# Side-chain changes in a nanobody designed against bacterial ribosomal protein bL17

Target, large ribosomal subunit protein bL17: MYHYKLGRRKDHREAMLRNLVTSLLKEGKIITTEARGKSAKAVAEKLITLAKNDTLHNRRQALAYLYEENVVRKLFKEIGPKYADRPGGYTRIVKIGPRRGDGAMMVLVELL

Starting binder, a 121-residue nanobody (VHH): QVQLVESGGGLVQPGGSLRLSCAASGIDFDFTVAGWYRQAPGKQRELVARSLSGRILEYADSVKGRFTISRDNDKSTVYLQMNSLKPEDTAVYYCNILAPILYDDGDRISWGQGTQVTVSS

This is the structural model for those sequences.
């Protein structure tokens, strides 16, 4: 998992992904390109699984990734418990359509 | 700066109709998800209807067949036609617009101030 890299690389792509995941967990939905949406879905679902067990260690892992402490609190207090009985599949992706310009497929990513 | 202005709420008898409008400024409606949520006293805000860019429409089960969402992207406006209104539809109705996140510019979600709909005899 790339979250552990000893990267010298301040990748705008990584910053964008953290922003997308933070926004997805904060508001329950985001719109972005399909490639970014799939990545955000994968990370968000790992964090939701982590949040099913509310421990200091798990909160610290989420704090290291998410930009907003209030979103971490929501993740552990509301989101994780909501999906406690579900083994996975906490989000969905809905295709909206190709954007003009480059034709990239735009998607909605949403918590179920 | 995005601004949303809801209108069209009011008091209506059961079986009546209302049309809500939400005019947006400062936002491009391309590839937005625009919709209506409602919140009754003591309840959580719930989705009523939404329109995804590209004509995908979604409705809460409780309003299917009675409510119709539409949008005019050229006027940056989303509408909710509410027919056959029931007392349980009484709530504050909020417009919500979600725009794409294409840069590290934070959340792209906007809420209106709400418009009261009261269905009572």
């Amino acid at each position: 998992m790339y979250h552990y890299k000893l990267g010298r690389r301040k990748d705008h792509r990584e910053a964008m992904l953290r922003n997308l995941v933070t926004s997805l967990l904060k508001e329950g939905k985001i719109i972005t390109t399909e490639a970014r949406g799939k990545s955000a879905k994968a990370v968000a679902e790992k964090l939701i699984t982590l949040a099913k067990n509310d421990t200091l260690h798990n909160r610290r892992q989420a704090l290291a990734y998410l930009y907003e402490e209030n979103v971490v609190r929501k993740l552990f207090k509301e989101i994780g418990p909501k999906y406690a009985d579900r083994p996975g599949g906490y989000t969905r992706i809905v295709k909206i359509g190709p954007r003009r310009g480059d034709g990239a497929m735009m998607v909605l990513v949403e918590l179920l | 700066q995005v601004q949303l202005v809801e209108s069209g709420g009011g008091l209506v008898q059961p079986g009546g109709s209302l049309r809500l409008s939400c005019a947006a400024s400062g936002i491009d409606f391309d590839f937005t998800v625009a919709g209506w949520y409602r919140q009754a006293p003591g309840k959580q805000r719930e989705l009523v209807a939404r329109s995804l860019s590209g004509r995908i429409l979604e409705y809460a089960d409780s309003v299917k067949g009675r409510f119709t969402i539409s949008r005019d992207n050229d006027k940056s406006t989303v509408y909710l036609q509410m027919n056959s209104l029931k007392p349980e539809d009484t709530a504050v109705y909020y417009c919500n617009i979600l725009a794409p996140i294409l840069y590290d510019d934070g959340d792209r979600i906007s809420w209106g101030q709400g418009t009261q709909v009261t269905v009572s005899s």

The target site combines a helical stretch, including Met16, Leu20 and Lys26, with strands spanning Lys29 to Ile31, Arg92 to Arg99 and Met106 to Glu110. The binder's CDR1 and CDR2 face the strands, while CDR3 reaches both regions. Numbering is sequential along each chain and follows no antibody scheme.

All structures and binding effects here are computed, not measured. Each candidate is built on and compared with the parent sequence, meaning the best design so far.

## L102W

With L102W in the binder, predicted affinity falls. In CDR3, Leu102 makes a backbone hydrogen bond to target Arg36. Trp102 packs against target Met106 but loses that bond, and binder Asp107 loses its hydrogen bond to target Ser23. The bulky indole may displace the loop.

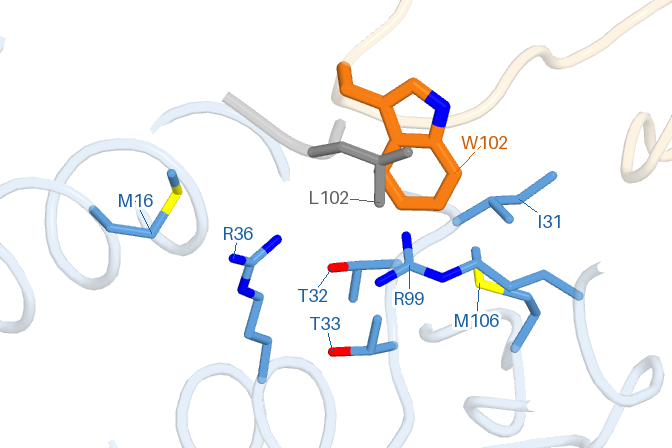
L102W near target Arg36 and Met106, with the old side chain gray, the new one orange and target residues blue. Throughout, dashed lines are the polar contacts of just the one model drawn; the description keeps to bonds found in a majority of the models.

## F31L+N96G

F31L+N96G scores worse than the parent sequence in the model. In CDR1, Phe31 covers target Ile96 through Arg99 and Met106, whereas Leu31 reaches only Arg99 and Met106. In CDR3, Gly96 cannot make the Asn96 hydrogen bond to target Lys29. Hydrogen bonds from binder Tyr37 to Lys29 and from binder Asp107 to target Ser23 also disappear. This candidate alone cannot separate the two changes.

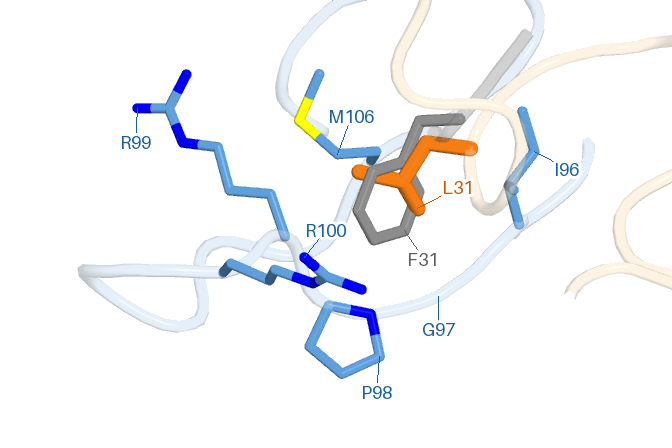
F31L beside target Ile96, Gly97, Pro98, Arg99 and Met106.

## L102Y

Taken on its own, L102Y is predicted to be binding-neutral, and the parent sequence stays. Tyr102 reaches target Met106, as tryptophan does, but keeps the backbone hydrogen bond to target Arg36. An aromatic ring thus seems tolerable if the backbone stays in place, though the added packing brings no evident benefit.

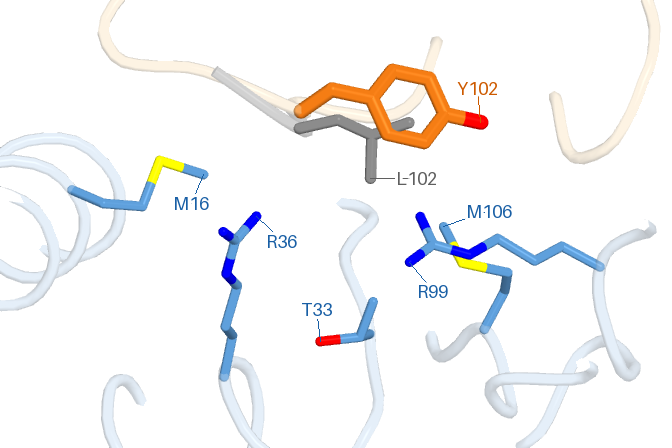
L102Y near target Arg36 and Met106.

## S53T+I101P

Versus the parent sequence, S53T+I101P is expected to bind far worse, and no reliable complex emerges. Ser53 in CDR2 only grazes target Ile96. Ile101 in CDR3 nestles against target Met16, Leu20 and Ile30, and its backbone hydrogen-bonds to target Ile31 and Thr32. Proline lacks an amide hydrogen and restricts the backbone, making it the likelier cause.

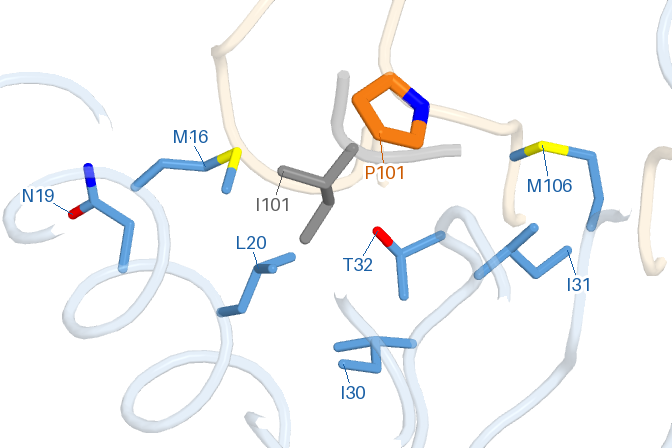
I101P among target Met16, Leu20, Ile30 and Ile31.

## S53F+D105S

Computationally, the binder carrying S53F+D105S compares very unfavorably with the parent sequence. Its placement on the target is uncertain. Both original residues are peripheral, with Ser53 brushing target Ile96 and CDR3 Asp105 brushing target Asn19, so their contacts do not explain the loss.

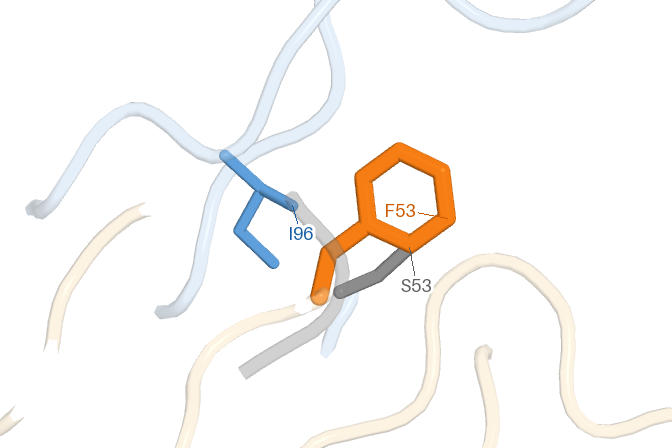
S53F next to target Ile96.

## D107W

When D107W is introduced, predicted affinity drops sharply and the model finds no convincing binding mode. Asp107 in CDR3 forms a salt bridge with target Lys26 and a hydrogen bond with target Ser23. Tryptophan removes the charge and adds bulk at this polar patch, which probably outweighs any relief from repulsion by target Glu27 and Glu68.

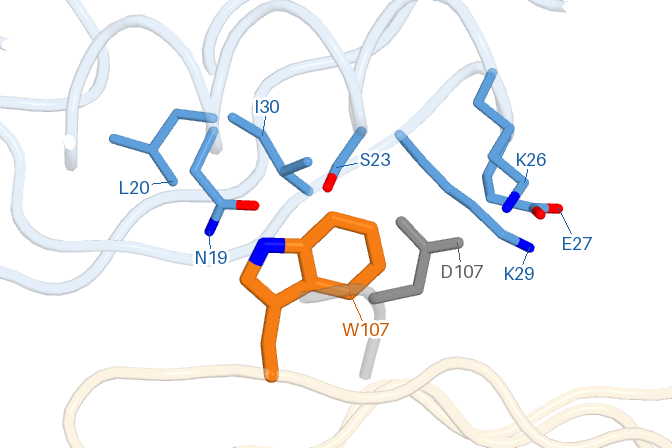
D107W laid onto the earlier design's pose, near target Ser23, Lys26 and Glu27.

## G106Y

G106Y gives a worse computed result than the parent sequence. Gly106 in CDR3 lies at the edge of target Asn19 and Ser23. Tyr106 only skims Asn19, and binder Asn96 loses its hydrogen bond to target Lys29. The ring gains no real packing and may cost the loop flexibility that glycine allows.

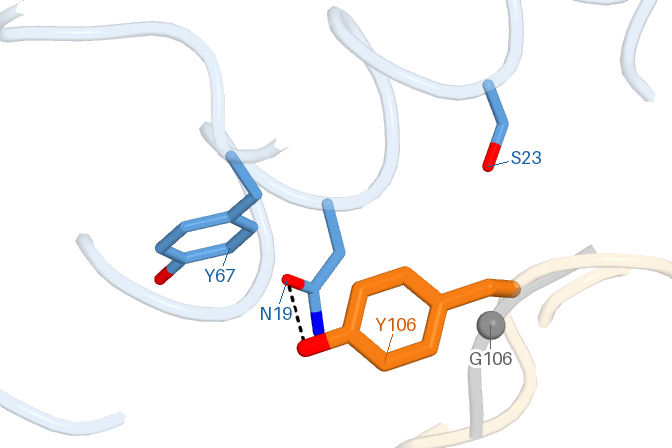
G106Y near target Asn19, Ser23 and Tyr67.

## L52Y+A99R

As a pair, L52Y+A99R appears to strongly disfavor binding in the model, leaving no dependable pose. Leu52 in CDR2 rests on target Val94 and Leu108, and Ala99 in CDR3 lightly contacts target Ile31. Both replacements are larger and more polar, so either could crowd this hydrophobic surface.

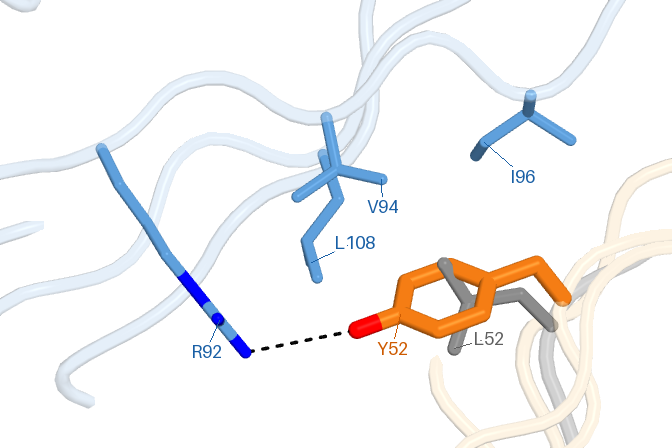
L52Y beside target Val94, Ile96 and Leu108.

## L98V+D107M

Relative to the parent sequence, L98V+D107M is predicted to bind far worse, and the complex cannot be modelled with confidence. Leu98 in CDR3 lies across target Lys29, Ile30 and Ile31, which the shorter valine may reach less well. Met107 cannot form the salt bridge to target Lys26. The result agrees with D107W, although either change could contribute.

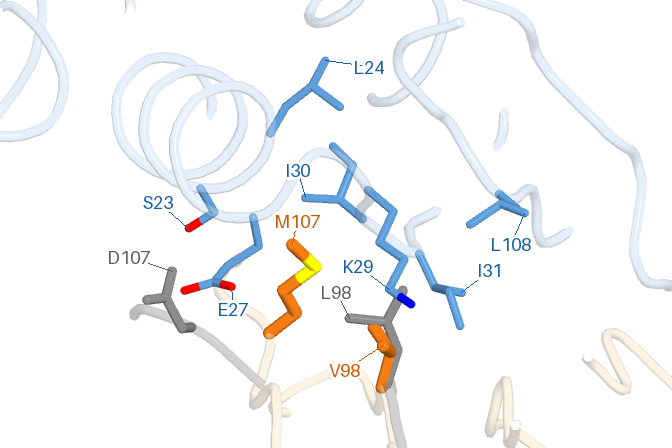
L98V+D107M laid onto the earlier design's pose, near target Ser23, Glu27, Lys29, Ile30 and Ile31.

## F31L

In the calculations, the binder carrying F31L compares favorably with the parent sequence and replaces it. Leu31 retains only target Arg99 from the broad Phe31 footprint. Elsewhere, binder Ile109 gains packing on target Lys29, and binder Asp107 no longer sits close to the like-charged target Glu68. The local contacts do not explain the gain, though a smaller side chain may let the binder settle differently. The earlier loss with F31L+N96G now points to N96G.

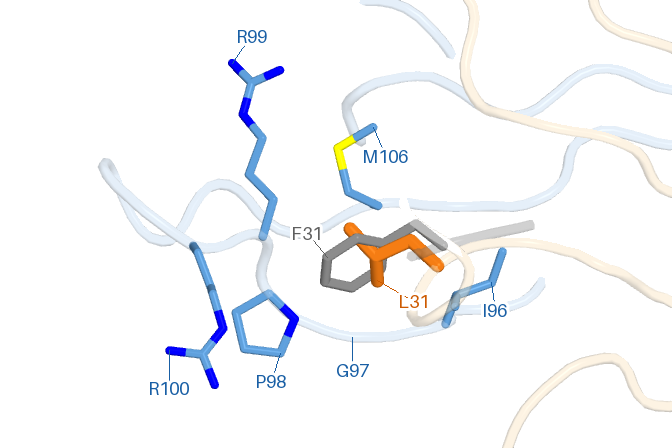
F31L beside target Ile96, Pro98, Arg99 and Met106.

## L52I+I109L

Adding L52I+I109L raises predicted affinity, and this candidate becomes the parent sequence. Leu52 at this stage contacts only target Leu108, while Ile52 spans both Leu108 and Ile96. In CDR3, Leu109 keeps the Ile109 contacts with target Glu27 and Lys29. CDR1 also engages more fully, with Leu31 adding target Gly97 and Met106, and Val33 adding target Leu108. Better hydrophobic fit on the strands is a plausible reason, but neither change is tested alone.

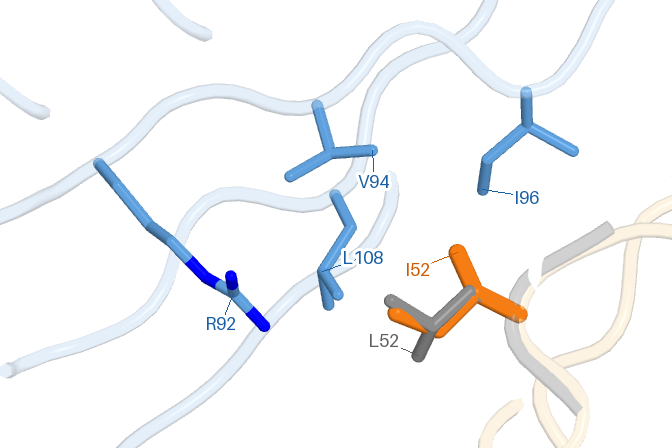
L52I beside target Val94, Ile96 and Leu108.

## I101L

I101L scores far worse than the parent sequence in the model. Ile101 packs against target Met16, Leu20 and Ile30 and pairs its backbone with target Ile31. Leu101 holds no stable contact, and a restored hydrogen bond from binder Asn96 to target Lys29 does not compensate. Since leucine is similarly hydrophobic and the same size, shape probably matters: isoleucine's β-branch favors the extended backbone suited to strand pairing.

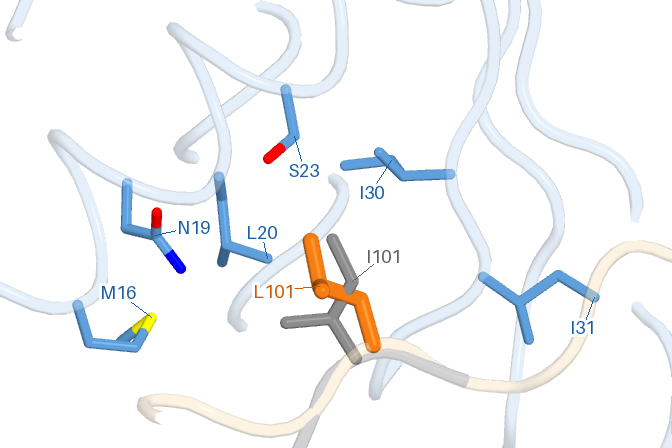
I101L among target Met16, Leu20, Ile30 and Ile31.

## R50F+D105S

Taken together, R50F+D105S is predicted to strongly disfavor binding, with no credible docked arrangement. Arg50 in CDR2 forms a salt bridge with target Glu110, despite the nearby positive charges of target Lys29 and Arg92. Phenylalanine cannot replace that pairing. Asp105 now makes a backbone hydrogen bond to target Asn19, and D105S occurs in an earlier large loss too, so the cause remains unresolved.

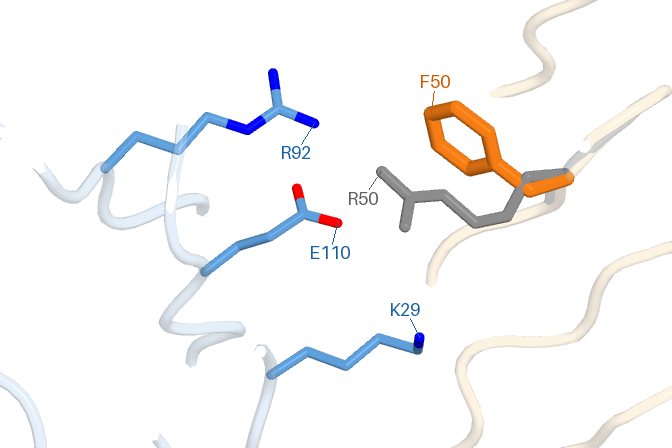
R50F laid onto the earlier design's pose, near target Lys29, Arg92 and Glu110.

## I52V+P100M

Against the parent sequence, I52V+P100M is expected to bind far worse. The shorter Val52 keeps target Leu108 but loses target Ile96. In CDR3, Met100 contacts target Ile31 and Met106, as Pro100 does. However, binder Ile101 loses target Leu20 and Ile30, and binder Val33 loses target Ile31. New hydrogen bonds from binder Arg55, Asn96 and Asp107 do not offset this. Proline's rigidity may help position Ile101, though the two changes are not separated.

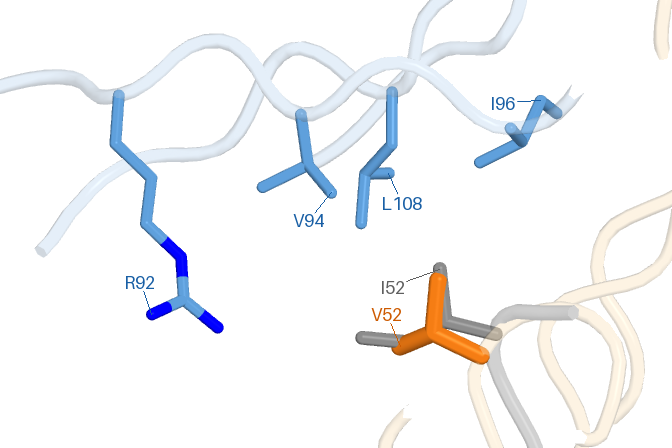
I52V beside target Val94, Ile96 and Leu108.

## Y103N+G106H

Computationally, the binder carrying Y103N+G106H fares much worse than the parent sequence. In CDR3, Tyr103 lightly touches target Met16 and Asn19, while Asn103 makes no lasting contact. His106 gains packing on Met16 where glycine has none, and binder Leu31 loses target Met106. These modest shifts hardly explain so large a loss, but altered loop geometry would also fit G106Y.

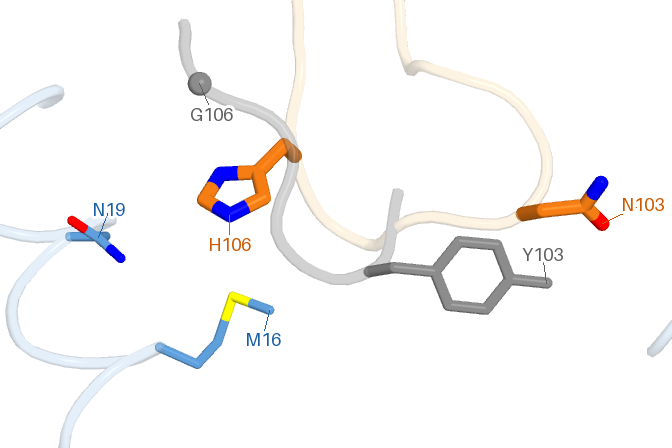
Y103N+G106H near target Met16 and Asn19, with the old binder laid onto the new pose.

## T32S+D104E

With T32S+D104E in place, predicted affinity falls. In CDR1, Ser32 grazes target Ile31 just as threonine does. In CDR3, Glu104 keeps the faint Asp104 contacts with target Ala15, Met16 and Asn19 and extends toward His12. Binder Leu31 loses target Gly97, but the contacts offer no clear explanation.

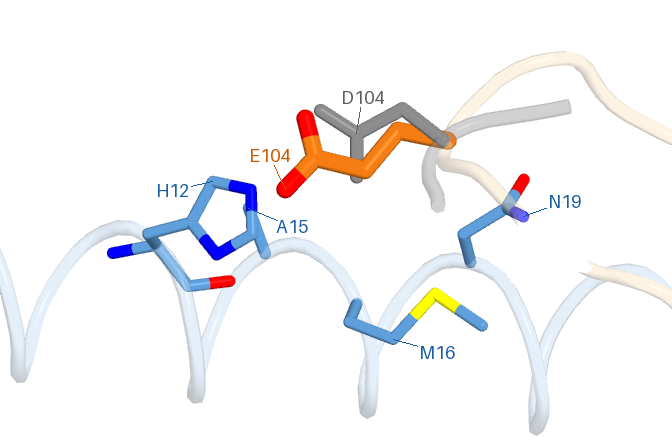
D104E near target His12, Ala15, Met16 and Asn19.

## S53T

S53T scores about the same as the parent sequence in the model and is not carried forward. The added methyl group turns a glancing contact with target Ile96 into packing, while binder Leu31 loses target Met106, so the effects may cancel. Although the background differs, this tolerance further implicates proline in the S53T+I101P result.

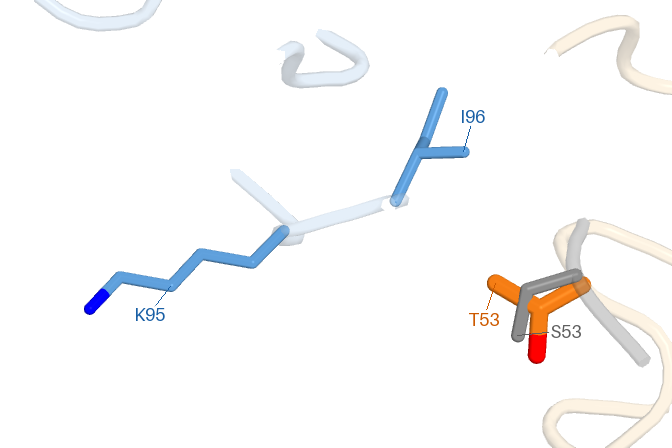
S53T beside target Lys95 and Ile96.

## I52D

On its own, I52D is predicted to disfavor binding. Asp52 keeps the Ile52 contact with target Ile96 but loses target Leu108. Binder Ile56 picks up target Val94 and Leu108, while Leu31 and Val33 in CDR1 lose target Gly97 and Leu108, respectively. A carboxylate is probably costly to desolvate against this nonpolar patch.

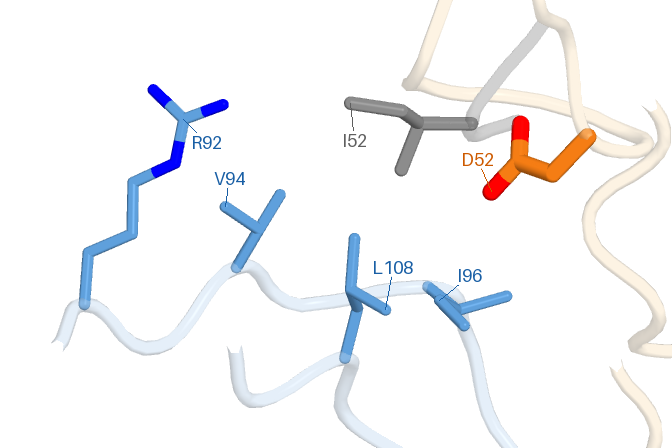
I52D beside target Arg92, Val94, Ile96 and Leu108.

## The resulting design

The best design carries F31L+L52I+I109L. It is predicted to bind far better than the starting nanobody, with moderate confidence in the modelled interface.

Final sequence: QVQLVESGGGLVQPGGSLRLSCAASGIDFDLTVAGWYRQAPGKQRELVARSISGRILEYADSVKGRFTISRDNDKSTVYLQMNSLKPEDTAVYYCNILAPILYDDGDRLSWGQGTQVTVSS

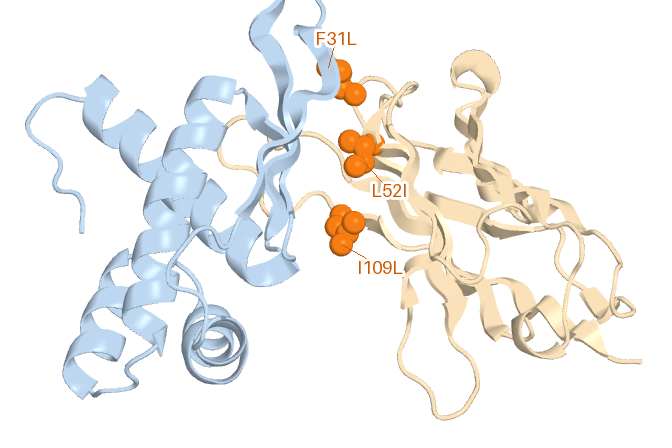
The whole final complex, with the target pale blue, the binder pale orange and the side chains that differ from the start as orange spheres.

## What the target wants from a binder

The predictions favor a closely fitted aliphatic core. Binder position 101 needs isoleucine's shape against target Met16, Leu20 and Ile30, with its backbone paired to target Ile31. Binder Leu98 and Pro100 extend this core over target Lys29 to Ile31 and Met106, although neither is changed alone. On the strands bearing target Ile96, Met106 and Leu108, the favored binder residues are leucine over phenylalanine at 31, alongside the unvaried Val33, and isoleucine at 52. Ile52 is favored together with Leu109, which lies against target Glu27 and Lys29.

Around this core, the predictions support keeping the salt bridges from binder Asp107 to target Lys26 and, less directly, from Arg50 to target Glu110. The bridge from binder Glu58 to target Arg92 persists but is untested. Threonine at binder position 53 and tyrosine at 102 are tolerated without gain.

The changes to avoid in the binder are leucine and probably proline at 101, aspartate at 52, tryptophan at 102, large uncharged residues at 107, rings in place of Gly106, and probably glycine at 96. Added bulk or new hydrogen bonds alone do not reliably improve predicted binding, so the models favor preserving the CDR3 fit and making small aliphatic adjustments around it.